The target is a TNase-like domain-containing protein from Moraxella, possibly just one domain of it.

Target sequence: MQSNPSDDTNAITCRIVGISDGDTATCLDKQNQQLKIRFAQIDAPEKGQDFGQAAKKQLSELIFDKQVALAVHDKDRYGRTVAEVFVDGKNVNKLMVATGYAWAYRAYMTDSDYLLLETQAKSQGIGLWSAPNPIYPEDYRKAKKTN

Starting binder: SIDDYLRNEEDAIEFAIDLYIFVRENGKTELEKKVVSAIKKFLETDDLEEFKEKLKEILEELR

The two are predicted to dock like this:
């Protein structure tokens, strides 16, 4: 369900002031309140995982210090705003997958474009796909838990 | 001291965001630009010690 429940606003807008990793950022709304954003439908390499810093840098290049529009999907149990993020009408979540810095998050994705974009990035051998056997972040997280 | 509070990346980023909000709400336009520049440089270089030094310089300018 949208966090903007169909009143007179089209989307939440805010300014990106922090990048935590390739699928997590912080923005400030018009009232200078922080929104912690989890990028919907994608899963980027974790901090400490191969390509984690590269994904963080890619997201930073796309959105840091820019005004973005959020299409909100949900709030998660950590209070993060789960959203698709737009700069100049371009879907940044999809750009992260298209450039090879995030996976389509199959468990939660509802837009098949994400799978197509991932397949295209893989066939081009870019970003994550320049390595022979990239590890899904979910599998990386499971391996860290057992330690 | 500020060094005790800024031991790691997460604390330094949270401090920088709080500082950004403070200088913006107080109309300190030049300091706002310096905070943004410091964060941007850190995102480019991943140099935590340089980032902390820039944040300390901005704090001194508030005094």
């Amino acid at each position: 369900m949208q966090s903007n429940p169909s009143d007179d606003t089209n989307a939440i807008t805010c300014r990106i002031v922090g990048i935590s990793d390739g699928d997590t950022a912080t923005c400030l709304d018009k009232q200078n309140q922080q929104l912690k954003i989890r990028f919907a439908q994608i899963d980027a390499p974790e901090k400490g995982q191969d390509f984690g810093q590269a994904a963080k840098k890619q997201l930073s290049e796309l959105i840091f210090d820019k005004q973005v529009a959020l299409a909100v999907h949900d709030k998660d149990r950590y209070g993060r705003t789960v959203a698709e993020v737009f700069v100049d009408g371009k879907n940044v979540n999809k750009l992260m997958v298209a450039t090879g810095y995030a996976w389509a998050y199959r468990a939660y994705m509802t837009d098949s474009d994400y799978l197509l974009l991932e397949t295209q990035a893989k066939s081009q051998g870019i970003g994550l796909w320049s390595a022979p056997n990239p590890i899904y972040p979910e599998d990386y997280r499971k391996a860290k838990k057992t330690n | 001291s500020i060094d005790d509070y800024l031991r790691n990346e997460e604390d330094a980023i949270e401090f920088a965001i709080d500082l950004y909000i403070f200088v913006r709400e107080n109309g300190k336009t030049e300091l706002e630009k310096k905070v943004v520049s410091a964060i941007k440089k850190f995102l480019e270089t991943d140099d935590l010690e340089e980032f902390k030094e820039k944040l300390k310089e901005i704090l001194e300018e508030l005094r």

Every structure and binding effect here is computed by a predictive model, not measured.

## Round 1

The binder's Ile21 rests against target Leu28 and Asn32, and its Asp46 hydrogen-bonds to target Gln53. What follows from Ile21 to Ser with Asp46 to Leu?

Predicted binding is much weaker, and the model cannot place the binder reliably. Losing either the nonpolar contact or the hydrogen bond could be responsible.

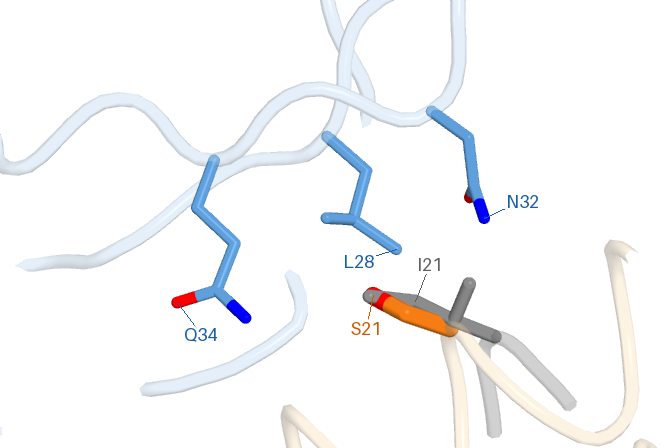
Ile21 to Ser near target Leu28, Asn32 and Gln34, with the old side chain gray, the new one orange and target residues blue. Only one of the repeated predictions is pictured each time, with dashes for its possible hydrogen bonds; the text goes by what most predictions agree on, which may be fewer bonds.

## Round 2

On the binder's second helix, Val36 touches target Phe64 and Asp65, while Leu43 touches target Ile19, Ser60 and Phe64. How does Val36 to Ile with Leu43 to Ala fare?

It ranks lower, with an uncertain binding position. Crowding at 36 and lost packing at 43 are both possible causes.

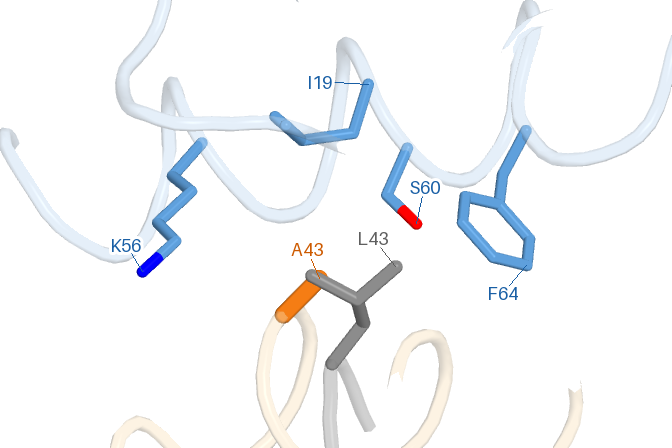
Leu43 to Ala near target Ile19, Lys56, Ser60 and Phe64.

## Round 3

Binder Glu25 and Asp46 hydrogen-bond to target Asn32 and Gln53, respectively. What do Glu25 to Ile and Asp46 to His do?

The design comes out far behind in the prediction, and no dependable complex emerges. Removing two carboxylates may cost polar contacts that orient the binder.

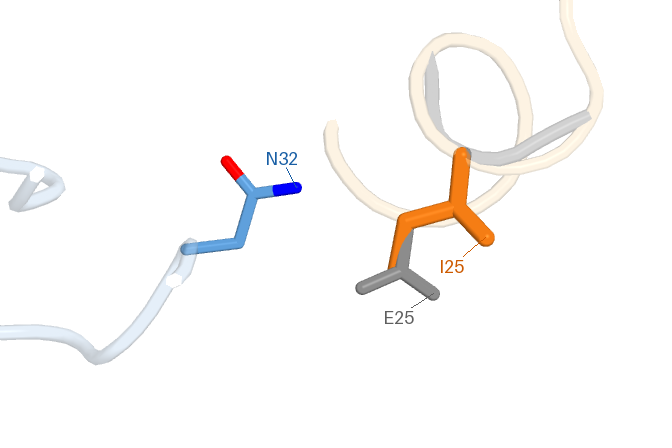
Glu25 to Ile near target Asn32, with the variant overlaid on the earlier design's pose.

## Round 4

Binder Glu14, on the first helix, forms a salt bridge with target Lys36. What is the effect of Glu14 to Val?

Predicted affinity hardly moves. Valine makes no consistent target contact, so the bridge seems dispensable, perhaps because water competes for both charges.

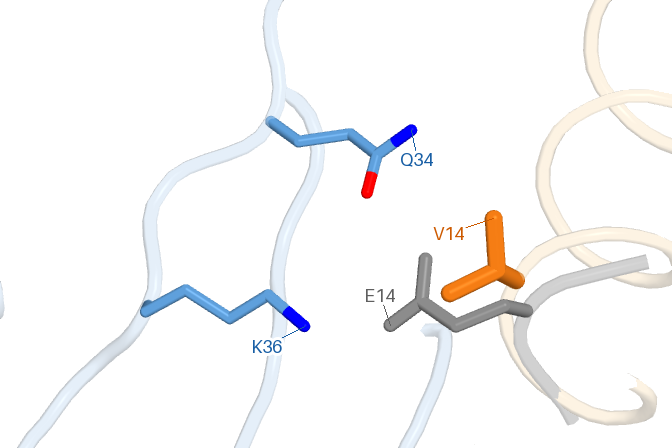
Glu14 to Val near target Gln34 and Lys36.

## Round 5

Binder Glu44, on the second helix, only grazes target Lys57. Does Glu44 to Leu matter?

The ranking is essentially unchanged. Leu44 forms a backbone hydrogen bond with that lysine, but the side chain seems to count for little.

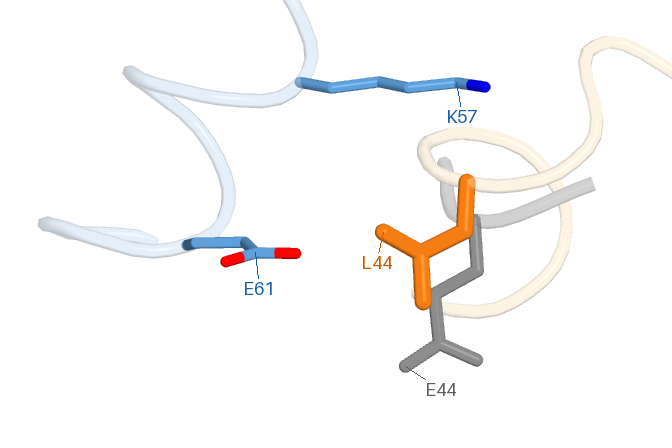
Glu44 to Leu near target Lys57 and Glu61.

## Round 6

Binder Ile39 leans on target Phe64, which Leu43 also contacts along with target Ile19 and Ser60. What happens with Ile39 to Ser and Leu43 to Gly?

Predicted binding stays about level. Ser39 still touches Phe64, Gly43 makes a backbone hydrogen bond with target Gln53, and binder Asp18 bonds to target Gln34. Binder Val36 leaves Phe64, and Asp46 trades its Gln53 bond for simple contact. New polar contacts may offset lost packing, so large nonpolar residues appear optional at 39 and 43.

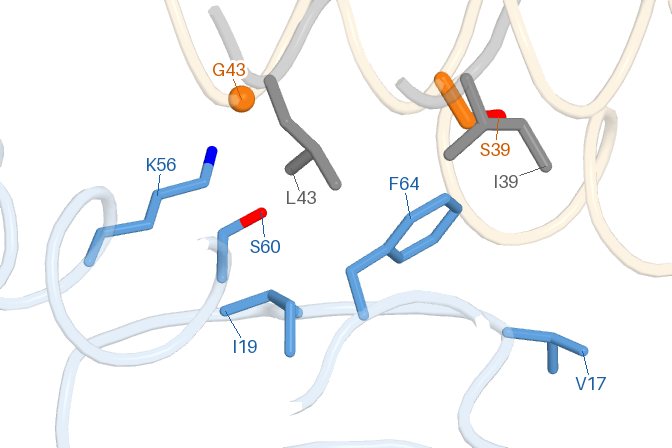
Leu43 to Gly and Ile39 to Ser near target Val17, Ile19, Lys56, Ser60 and Phe64.

## Round 7

Binder Ile21 meets target Leu28 and Asn32, and Ile39 meets target Phe64. Where does Ile21 to Ser with Ile39 to Leu land?

It is predicted to bind worse, and its placement is doubtful. Ser21 also featured in round 1, hinting that target Leu28 favors a nonpolar neighbor, though Leu39 may contribute.

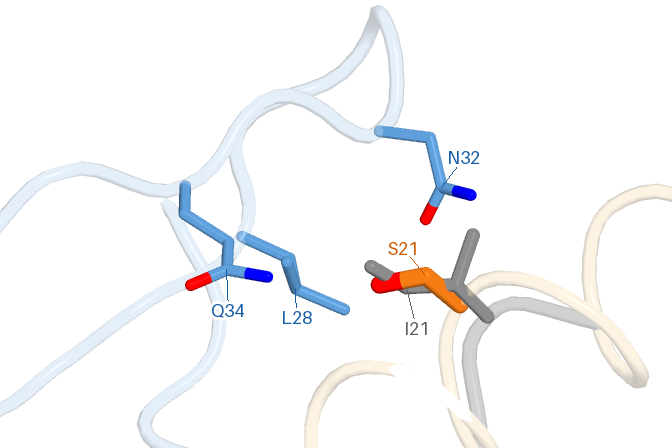
Ile21 to Ser near target Leu28, Asn32 and Gln34.

## Round 8

Binder Ile17 sits against Val17, Thr26 and Gln34 on the target's strands, and binder Lys40 lies along target Phe64. What comes of Ile17 to Gln with Lys40 to Ala?

Predicted affinity falls sharply, leaving no trustworthy pose. An amide may suit the partly nonpolar strand surface poorly, and alanine lacks lysine's reach; either could explain it.

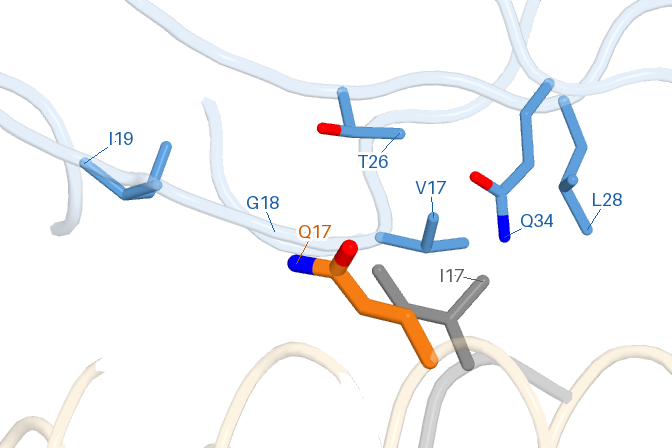
Ile17 to Gln near target Val17, Gly18, Ile19, Thr26, Leu28 and Gln34.

## Round 9

Binder Ile21 contacts target Leu28 and Asn32, whereas Glu44 brushes target Lys57. How do Ile21 to His and Glu44 to Gln compare with the running best?

The variant ranks far lower and cannot be positioned with confidence. Since position 44 tolerated leucine, the bulkier, more polar His21 is the likelier cause.

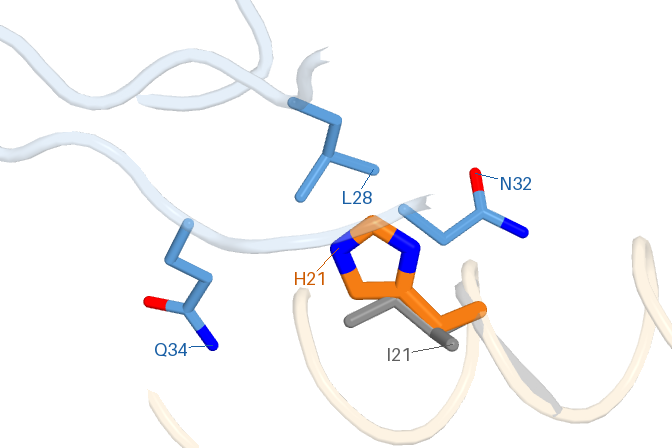
Ile21 to His near target Leu28, Asn32 and Gln34, with the variant overlaid on the earlier design's pose.

## Round 10

Binder Glu9 forms salt bridges with target Lys47 and Lys56, and Val36 touches target Phe64 and Asp65. What about Glu9 to Pro with Val36 to Ala?

Predicted binding is weaker, and the pose is unresolved. Proline removes the charge and may distort the first helix, while alanine offers less packing surface.

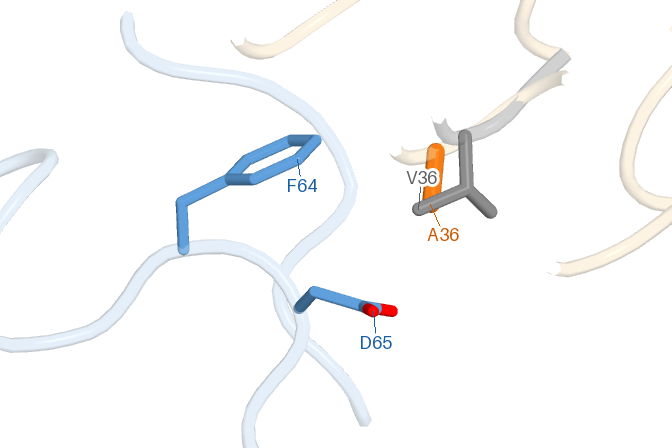
Val36 to Ala near target Phe64 and Asp65.

## Round 11

Binder Ile39 lies against target Phe64. What does Ile39 to Asn do alone?

It comes out ahead in the prediction and becomes the running best. Asn39 keeps the Phe64 contact, while binder Asp18 gains a hydrogen bond to target Gln34 and Ile21 reaches that residue too. Binder Val36 leaves Phe64, and Asp46 now touches target Gln53 without bonding. The binder may seat itself differently, but round 6 showed similar shifts without a gain, so the contacts do not fully explain this.

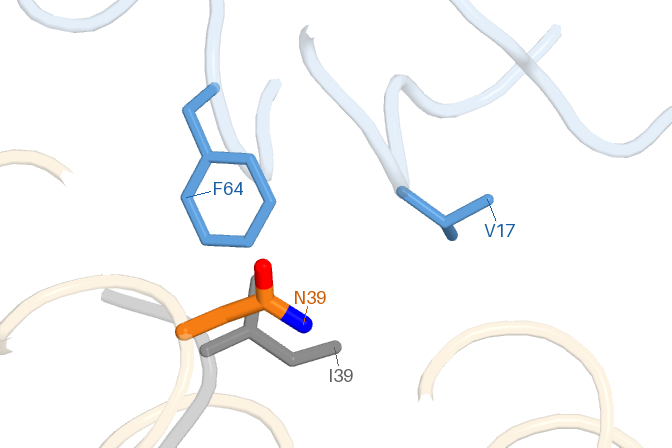
Ile39 to Asn near target Val17 and Phe64.

## Round 12

Binder Lys40 touches target Phe64, and Leu43 touches target Ile19, Ser60 and Phe64. What results from Lys40 to Arg with Leu43 to Asn?

Predicted affinity rises greatly, and both edits join the running best. Arg40 stays against Phe64. Asn43 keeps contact with Ile19 and Ser60, hydrogen-bonds to Ser60, and makes a backbone hydrogen bond with target Gln53. Binder Glu44 also gains a backbone bond with Gln53, and Asp46 a salt bridge with target Lys56, although binder Asp18 and Ile21 lose target Gln34. The added bonds along the target's helix plausibly drive the gain.

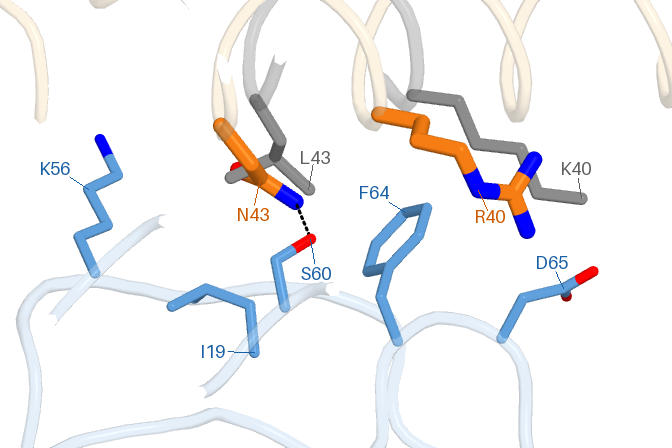
Leu43 to Asn and Lys40 to Arg near target Ile19, Lys56, Ser60, Phe64 and Asp65.

## Round 13

Binder Val36 now rests against target Asp65. How does Val36 to Glu fare?

The design is predicted to bind far worse. Glu36 reaches target Phe64 but puts its negative charge beside Asp65, and binder Glu44 loses its backbone bond with target Gln53. Charge repulsion is the likely reason.

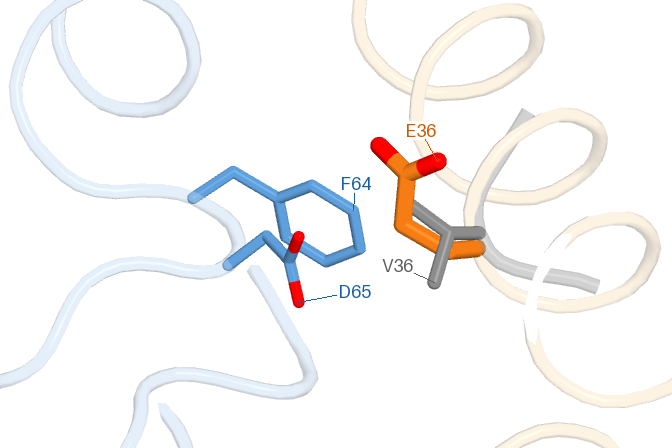
Val36 to Glu near target Phe64 and Asp65.

## Round 14

Binder Arg40 lies along target Phe64. What does the reversal, Arg40 to Lys, show?

The two rank about equally, and arginine stays. Lysine makes the same contact, so either long, basic side chain seems to serve. This points to Asn43 as the main source of round 12's gain.

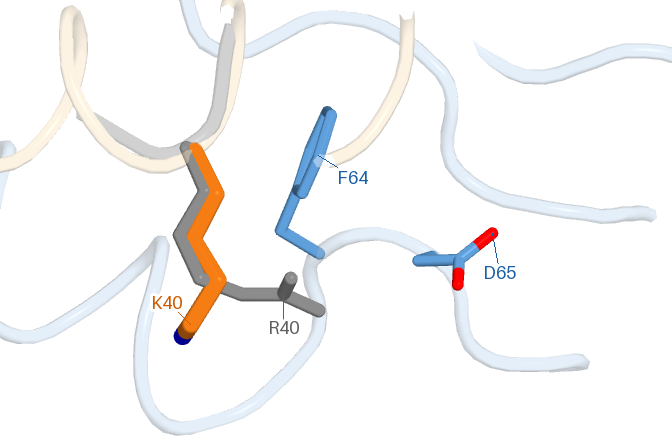
Arg40 to Lys near target Phe64 and Asp65.

## Round 15

Binder Asn43 touches target Ile19 and bonds with Ser60 and Gln53, while Asp46 touches Gln53 and pairs with target Lys47 and Lys56. What follows from Asn43 to Trp with Asp46 to Ala?

Predicted binding is far weaker. Trp43 spreads onto target Lys56, Lys57 and Phe64 but loses the Ser60 hydrogen bond, and Ala46 forms no salt bridges. Contacts also shift along the binder's first helix. Wider coverage apparently cannot replace these polar pairings, though the two edits' shares are unknown.

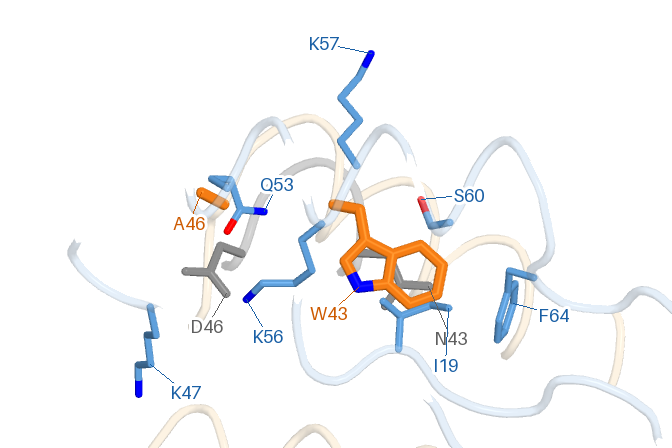
Asn43 to Trp and Asp46 to Ala near target Ile19, Lys47, Gln53, Lys56, Lys57, Ser60 and Phe64.

## Round 16

Binder Val36 touches target Asp65, and Asn39 touches target Phe64. What happens with Val36 to Phe and Asn39 to Phe?

This variant ranks much lower. Phe36 adds contacts with target Val17 and Phe64, and Phe39 with target Gly18. Binder Asp18 and Ile21 regain target Gln34, but Asp46 loses its bridge to target Lys56. The rings may push the second helix out of its favored position.

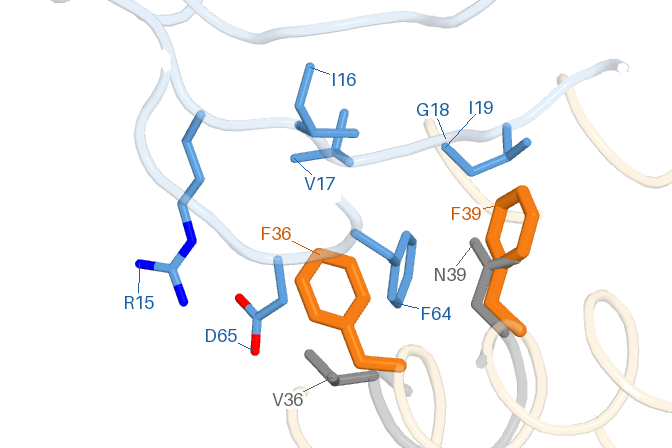
Val36 to Phe and Asn39 to Phe near target Arg15, Ile16, Val17, Gly18, Ile19, Phe64 and Asp65.

## Round 17

On the binder's first helix, Asp18 scarcely reaches target Gln34, and Arg24 sits near the similarly charged target Arg15. What do Asp18 to Asn and Arg24 to Leu bring?

Predicted binding is stronger, and both edits enter the running best. Asn18 hydrogen-bonds to Gln34, while Leu24 only skims target Asn32. The new bond, relief of repulsion, or both could account for the gain.

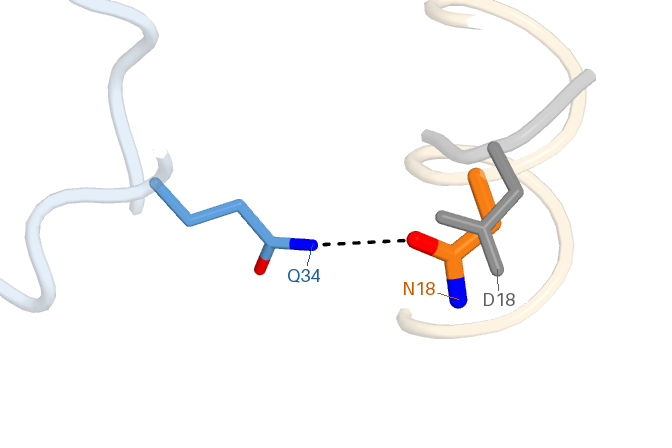
Asp18 to Asn near target Gln34.

## Round 18

Binder Ile21 rests on target Leu28. What is the effect of Ile21 to Val?

Predicted affinity is about the same, and isoleucine stays. Valine preserves the contact, suggesting that a branched nonpolar side chain matters more than its exact length.

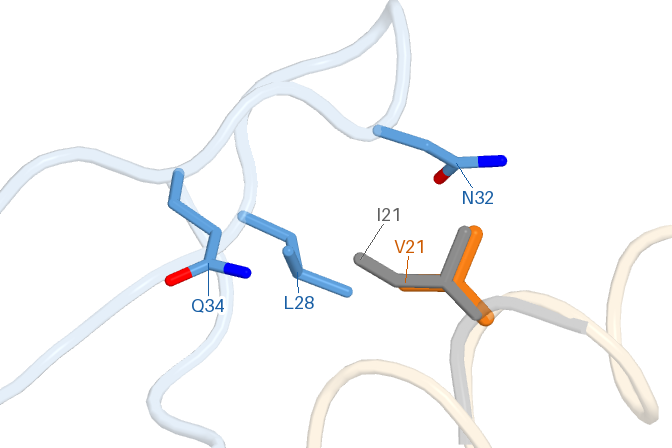
Ile21 to Val near target Leu28, Asn32 and Gln34.

## The best design

The round 17 design is the overall best, with a confidently modelled interface and far stronger predicted binding than the start. It carries Asp18 to Asn, Arg24 to Leu, Ile39 to Asn, Lys40 to Arg and Leu43 to Asn.

Final binder: SIDDYLRNEEDAIEFAINLYIFVLENGKTELEKKVVSANRKFNETDDLEEFKEKLKEILEELR

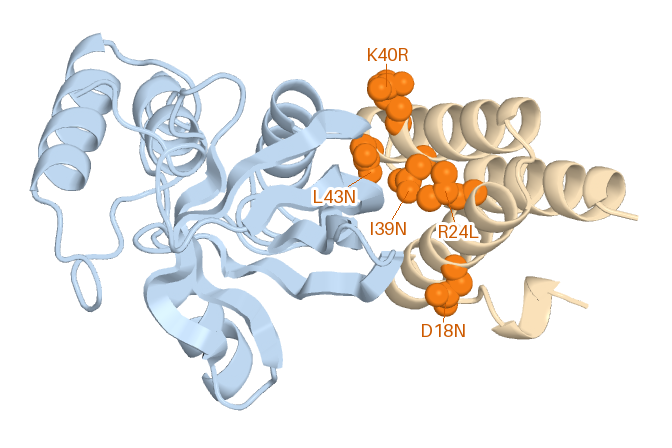
The whole final complex, with the target pale blue, the binder pale orange and side chains that differ from the start as orange spheres.

On the binder's first helix, the predictions favor branched nonpolar residues at 17 and 21 against target Val17, Thr26 and Leu28, beside the untested Tyr20. They also favor an amide at 18 facing target Gln34 and an uncharged residue at 24. Glu9 and Glu25 supply polar contacts, while Glu14 appears dispensable.

On the second helix, they favor valine at 36, asparagine at 39 and a long, basic residue at 40 around target Phe64 and Asp65. Asn43 suits target Ser60 and Gln53, and the loop's Asp46 complements target Lys56.

The clearest thing to avoid is an acid at binder position 36. Polar residues at 17 or 21, large rings at 36, 39 or 43, and loss of Asp46 also look unfavorable, though that evidence comes only from paired edits.